# Tuning a minibinder against a cupin type-2 domain-containing protein

Target, a cupin type-2 domain-containing protein (possibly one domain of it): MSNLFPEPISNLPEADMPFSNYQAYLSQGENHQIIFMQFNEDIDLPEHSHESQWGIVLEGKIELTINGVKNIYTKGDRYFIEKDVKHSGKIFAGYADITFFNQKDRYNTKLKKQK

Starting minibinder, 77 residues: EKFFEEFSKILKDFGKDLLKAIKEDDPDVYEKPGAKDYKDAEKALKNGDLISFFEALDKLFDKGVEKSFEKVFKKNQ

Here is the predicted structure of the unmutated complex.
Amino acid sequence: MSNLFPEPISNLPEADMPFSNYQAYLSQGENHQIIFMQFNEDIDLPEHSHESQWGIVLEGKIELTINGVKNIYTKGDRYFIEKDVKHSGKIFAGYADITFFNQKDRYNTKLKKQK
Amino acid sequence: EKFFEEFSKILKDFGKDLLKAIKEDDPDVYEKPGAKDYKDAEKALKNGDLISFFEALDKLFDKGVEKSFEKVFKKNQ
Repeated sequence: MSNLFPEPISNLPEADMPFSNYQAYLSQGENHQIIFMQFNEDIDLPEHSHESQWGIVLEGKIELTINGVKNIYTKGDRYFIEKDVKHSGKIFAGYADITFFNQKDRYNTKLKKQK
Repeated sequence: EKFFEEFSKILKDFGKDLLKAIKEDDPDVYEKPGAKDYKDAEKALKNGDLISFFEALDKLFDKGVEKSFEKVFKKNQ
């Protein structure tokens, strides 16, 4: 699958996620993170919770179970997960989104090489 | 190309909804320390400059736009 995100988004630090076959670019704010991400395989998201999360689906679909309620989100949909609300999900290959986290430390960046 | 061509409508619609919500629900951000960043976001969106829009949005987020995000992401508005 080709890279969906152009420069300068693709020049952002990459987010270190516990998955394979993905690309994720992280914009670090003072108290939040914005992640531009794309997944090339089906991924199961284990149940967890954290600070608030907002997502905009760009391509593909994701299944999210939020507080026990299952929904499918596709291109153009928006979803919101409140702080401390348990959620799990399934990412389907080809999925891409822009996600906002109301915390500065949801993900670490991968090590970058010096130029 | 695909990002700008295919996703432009999705992101412009989000941007319009968000800027309207900020003006209505987070007036401290719109009228006070966020006024420049709001104007930068509005200009970027009008010009179709999505990169600049996200740059301005990043700064607006740091000024506290959670009510507006919640409204825009809950749909049915």

The site is mostly a strand surface. It combines nonpolar target residues (I34, F36, W54, I56, L58, F80, I98, F100) with polar ones such as H32, K75 and R78, and extends to the N-terminal stretch from L4 to I9. The binder covers it with helices 1, 3 and 4 and a C-terminal loop.

Every structure and effect here comes from computational prediction, with nothing measured. All mutations are in the binder, and each variant is made from the running best, initially the starting design.

## Variant 1

Under F to Q at positions 4 and 73, predicted affinity moves sharply downward. Binder F4 originally rests on target P6, while binder F73 sits among target W54, G55, I56, R78, Y79 and F100. The variant cannot be placed reliably. Polar glutamine probably replaces these ring contacts poorly, but the two mutations cannot be judged separately. Neither is kept.

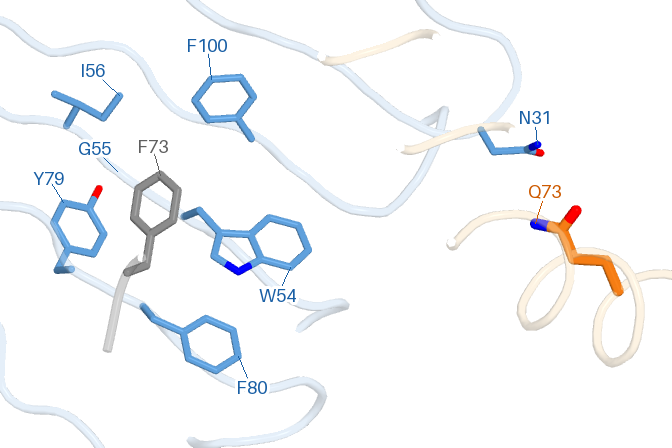
F to Q at position 73, laid onto the earlier pose, with the old side chain gray, the new one orange and target residues including W54, I56 and F100 blue. Only one of the repeated predictions is pictured each time, with dashes for its possible hydrogen bonds; some don't hold up in repeat predictions, and the text doesn't count them.

## Variant 2

For F to M at position 7, the model expects binding to hold about level. The phenylalanine touches target L4, L58 and K75, whereas methionine keeps only L58. A flexible nonpolar chain seems an adequate substitute for the ring, but without a gain the running best retains F7.

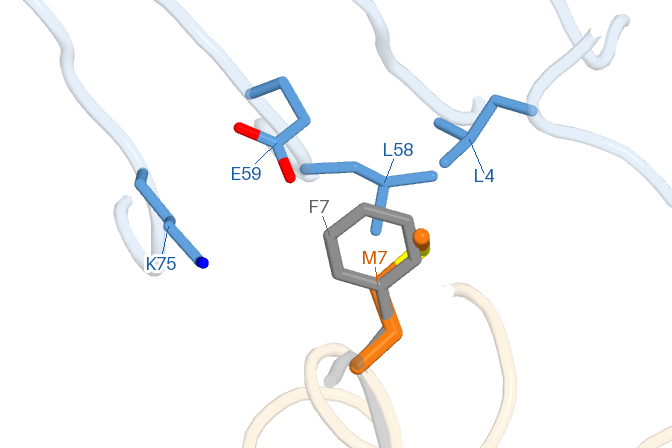
F to M at position 7, with target L4, L58, E59 and K75.

## Variant 3

E to H at position 6 with I to W at position 10 registers as a large predicted regression from the running best. Beforehand, binder E6 forms a salt bridge with target K75, and binder I10 lies against target K75 and G76. Afterward, there is no dependable pose. Lost charge pairing, crowding by tryptophan, or both could be responsible. The pair is dropped.

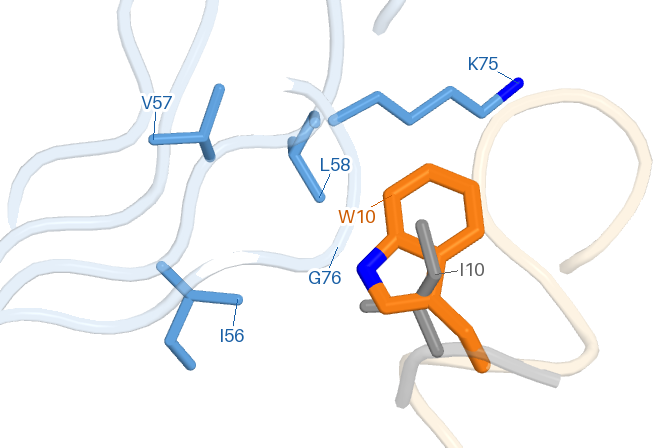
I to W at position 10, with target L58, K75 and G76.

## Variant 4

Against the target, the variant with F to N at position 3 and F to R at position 69 is predicted to perform far worse than the running best. Binder F3 normally covers target F5, P6 and I9, and binder F69 covers target W54 and F100. The variant's placement is uncertain, plausibly because polar side chains suit these greasy patches poorly. Both phenylalanines stay.

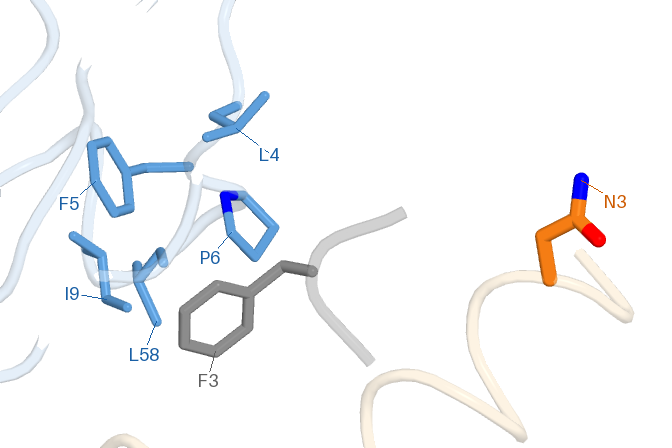
F to N at position 3, laid onto the earlier pose beside target F5, P6 and I9.

## Variant 5

With F to E at position 14 and I to M at position 51, modelled affinity drops steeply. In the running best, binder F14 meets target I56, R78 and F100, and binder I51 meets target P8 and I9. No trustworthy arrangement emerges for the variant, which is discarded. Burying a carboxylate could be costly even near an arginine, though the methionine may contribute too.

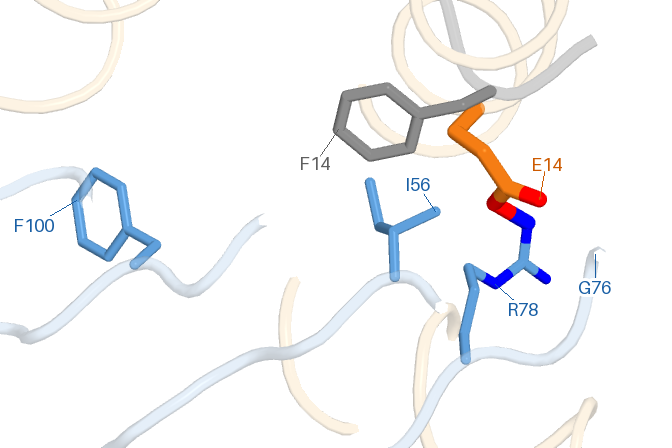
F to E at position 14, with target I56, R78 and F100.

## Variant 6

For D to H at position 13, the model expects binding to fall. Either side chain only grazes target R78. Elsewhere, binder F54 and D58 gain packing, while binder D62 loses its hydrogen bond to the backbone of target E30. The direct contacts explain little, although a negative charge near target R78 may help at a distance. Binder D13 stays.

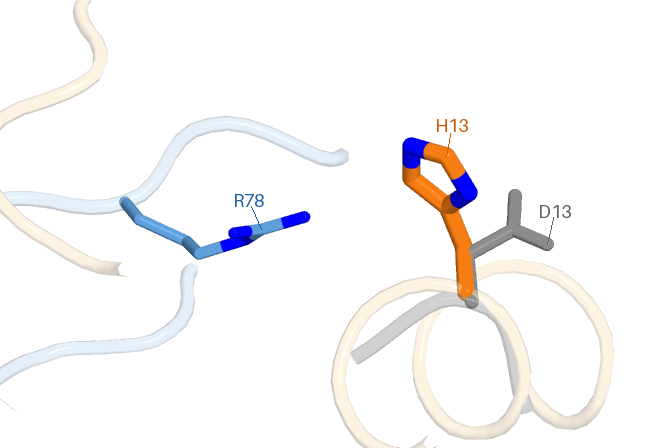
D to H at position 13, with target R78.

## Variant 7

D to W at position 58 comes out as a computed regression from the running best. Aspartate hydrogen-bonds to target H32 and touches I34. Tryptophan still bonds to H32, but lies against target H32, W54 and F100. Binder F54 gains contact with target F100 as binder L57 loses it, and binder D62 loses its bond to the target E30 backbone. The bulky ring may disturb its neighbours, and it is not kept.

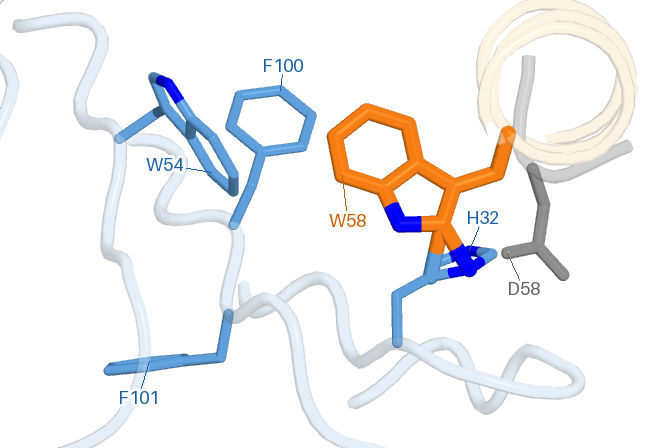
D to W at position 58, with the old binder laid onto the new pose near target H32, W54 and F100.

## Variant 8

The variant with E to Y at position 6 performs worse than the running best in the prediction. Glutamate's salt bridge to target K75 gives way to a glancing tyrosine contact. This is a single mutation with no contact changes elsewhere, so the lost charge pair is the likely cause. Binder E6 stays.

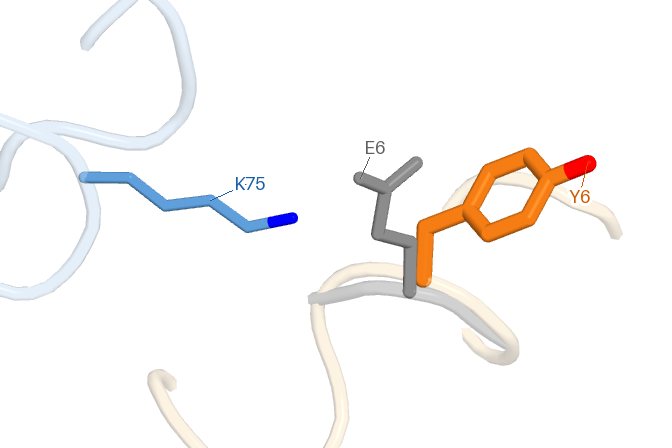
E to Y at position 6, with target K75.

## Variant 9

Under L to F at position 11 and E to M at position 70, predicted affinity falls a long way. Binder L11 skims target L58 and I98, but phenylalanine finds no stable partner. Position 70 touches target F80 either way. Despite some new packing elsewhere, binder F3 loses target I9 and binder F73 loses target F100. The pair may unsettle how the binder sits, and it is dropped.

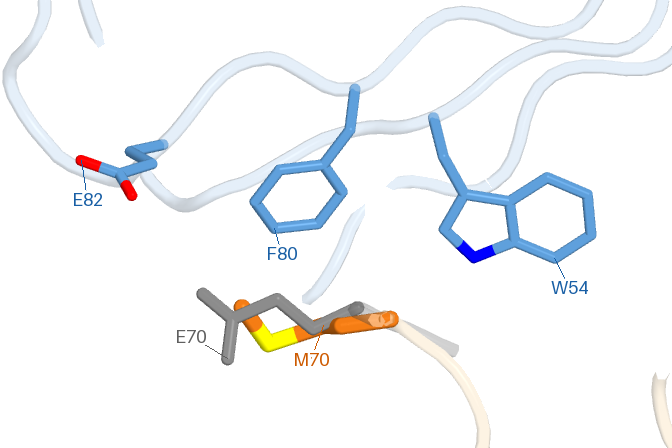
E to M at position 70, with target W54, F80 and E82.

## Variant 10

For F to I at position 3 and F to G at position 73, the model expects much weaker binding. Isoleucine fails to hold target F5, P6 and I9, and glycine only brushes target R78 and Y79, vacating the pocket the ring filled. The binder shifts, gaining contacts with target W54 and R78 while losing others with target K75, F100 and E30. This suggests that one or both rings help fix the pose. Both are retained.

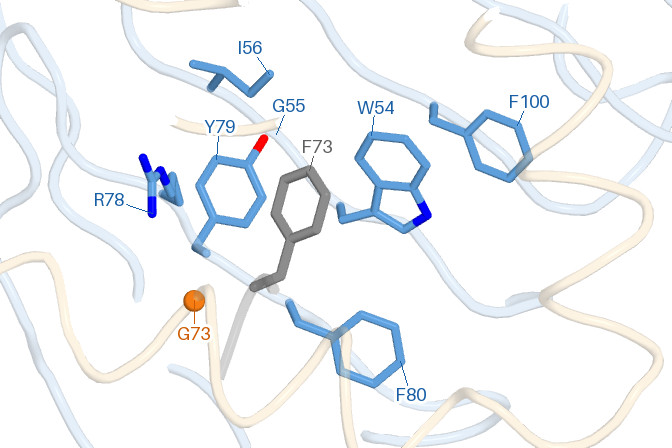
F to G at position 73, with target W54, R78, Y79 and F100.

## Variant 11

D to Q at position 17 with I to W at position 51 is a predicted step back from the running best. The salt bridge from position 17 to target R78 becomes a hydrogen bond. Tryptophan keeps target P8 and I9 and adds L12, and binder K74 gains a salt bridge to target E82. The extra contacts may not repay the lost charge at 17, or tryptophan may fit awkwardly. Neither mutation is kept.

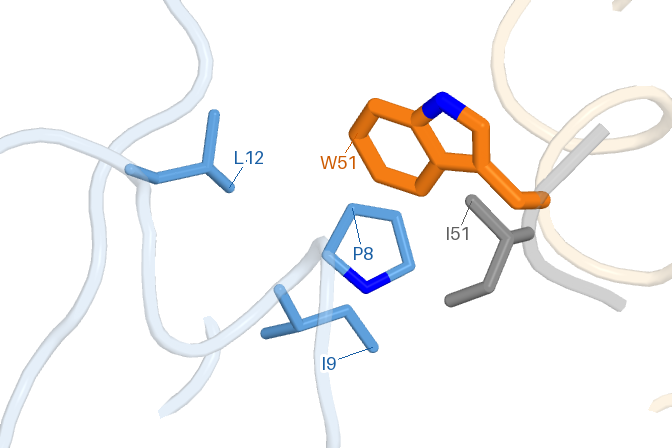
I to W at position 51, with target P8, I9 and L12.

## Variant 12

Against the target, the variant with E to V at position 66 and F to V at position 73 is expected to do worse than the running best. Position 66 loses its hydrogen bond to target N102. Binder V73 touches target R78, Y79 and F80 but does not reach W54, G55, I56 or F100. Valine seems too short for that pocket, though the missing hydrogen bond may also matter. The pair is discarded.

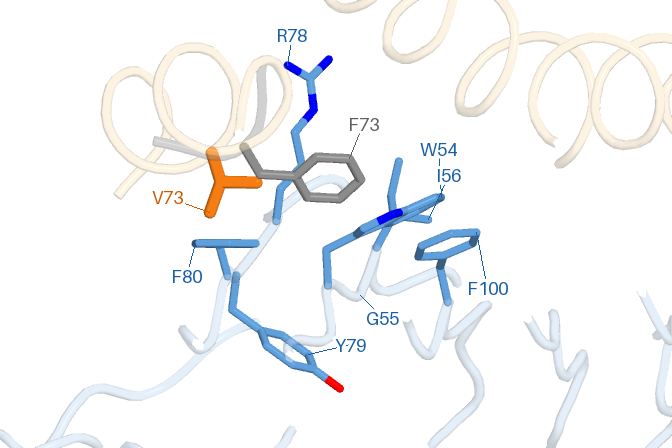
F to V at position 73, with target W54, R78, Y79 and F80.

## Variant 13

Under D to H at position 58, predicted affinity moves upward. Histidine preserves the hydrogen bond to target H32 and the contact with I34, adds a hydrogen bond to target S27, and nestles against both S27 and H32. Elsewhere, binder F3 trades target F5 and I9 for L4, and binder D62 loses its bond to the target E30 backbone.

A compact polar ring seems to suit this spot, reaching a serine that neither aspartate nor tryptophan engages. This variant becomes the running best.

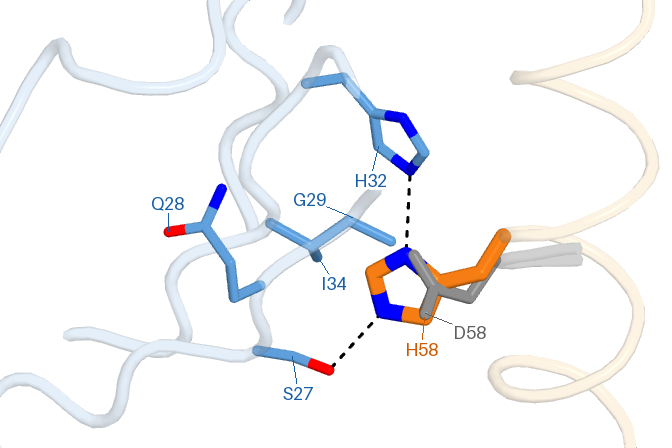
D to H at position 58, with target S27, H32 and I34.

## Variant 14

For D to H at position 62 and F to L at position 73, the model expects binding to fall sharply. Binder D62 hydrogen-bonds to target H32 while lying near the like-charged E30, and binder F73 fills the pocket around target W54, I56 and F100. The variant has no credible pose and is dropped. Leucine may be a poor stand-in for a flat ring, but position 62 could share the blame.

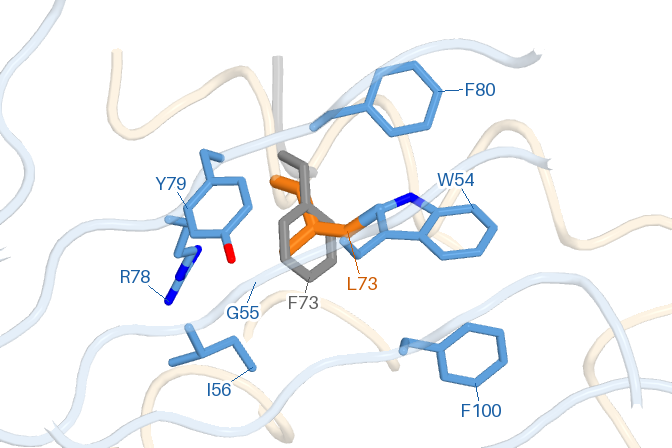
F to L at position 73, with target W54, I56, Y79 and F100.

## Variant 15

L to K at position 11 is a large computed regression from the running best. There, binder L11 rests on target I98; with lysine, the model cannot settle on a placement. The likely problem is a charge in a nonpolar environment, which could disrupt the interface or the binder's own packing. Leucine stays.

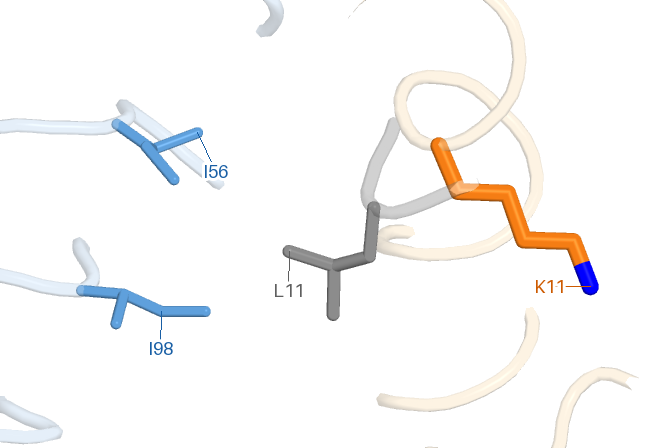
L to K at position 11, with target I56 and I98.

## Variant 16

The variant with I to L at position 51 and F to D at position 61 is predicted to fare far worse than the running best. Binder I51 normally touches target P8 and I9, and binder F61 touches target H32, W54 and N102. No reliable complex results, and neither mutation is kept. Replacing a ring with a short acid is the more drastic change, but its effect is not isolated.

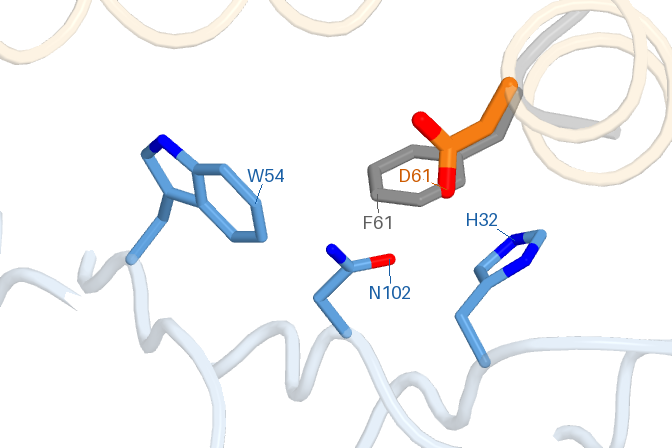
F to D at position 61, with target H32, W54 and N102.

## Variant 17

Under F to M at positions 7 and 61, modelled affinity rises. Position 7 keeps target L58 and exchanges L4 for F5. Position 61 keeps target H32 and exchanges W54 and N102 for F100. Binder F3 also picks up target F5 and L58, although binder I51 loses target I9.

Flexible nonpolar chains may let the helices settle more comfortably. Methionine at 7 was neutral alone, which hints at a role for position 61, but that comparison predates binder H58. Both methionines join H58 in the running best.

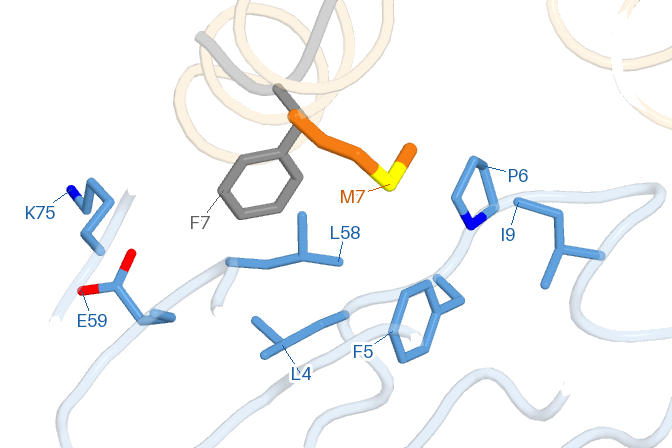
F to M at position 7, with target L4, F5 and L58.

## Variant 18

For E to D at position 70, the model expects binding to weaken. Aspartate keeps the contact with target F80 and adds a hydrogen bond to target W54. Binder K74 gains a salt bridge to target E82 and packing against F80, but loses its backbone-to-backbone hydrogen bond with F80. Binder K75 and N76 also lose target F80 and I66, respectively. The shorter acid may draw the tail out of a more favorable arrangement, and binder E70 stays.

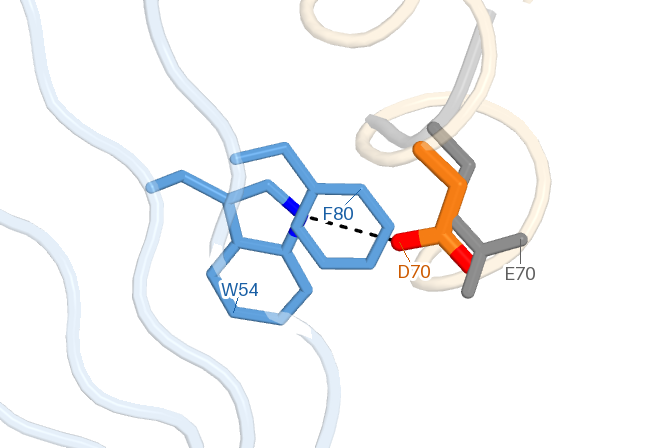
E to D at position 70, with target W54 and F80.

## The resulting design

The overall best is variant 17, with F to M at positions 7 and 61 and D to H at position 58. It is predicted to bind far better than the starting design, and its interface is modelled with confidence.

Final sequence: EKFFEEMSKILKDFGKDLLKAIKEDDPDVYEKPGAKDYKDAEKALKNGDLISFFEALHKLMDKGVEKSFEKVFKKNQ

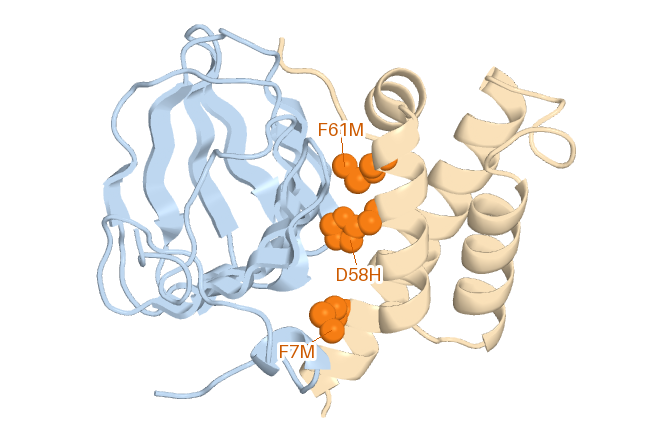
The final complex, with the target pale blue, the binder pale orange and side chains that differ from the start as orange spheres.

## What this target wants from a binder

The predictions favor a nonpolar centre. Binder F14, F54, F69 and F73 surround target F100 and its neighbours, binder L11 covers target I98, and binder F3 and F4 meet the target's N-terminal stretch. Phenylalanine looks safest at 73: every replacement fares worse, though always alongside a second mutation. At 7 and 61, the methionine pair is preferred to the original rings.

Around that centre, the predictions favor matched polar groups: histidine at 58 for target S27 and H32, glutamate at 6 for target K75, and aspartate at 13 and probably 17 near target R78. Glutamate at 70 is preferred to aspartate, possibly because it lets the tail's backbone pair with target F80.

They disfavor lysine at 11, tryptophan at 58, and combinations that put polar or charged residues in place of the interface phenylalanines. Added contacts alone are a poor guide, since several variants gain some and still lose predicted affinity.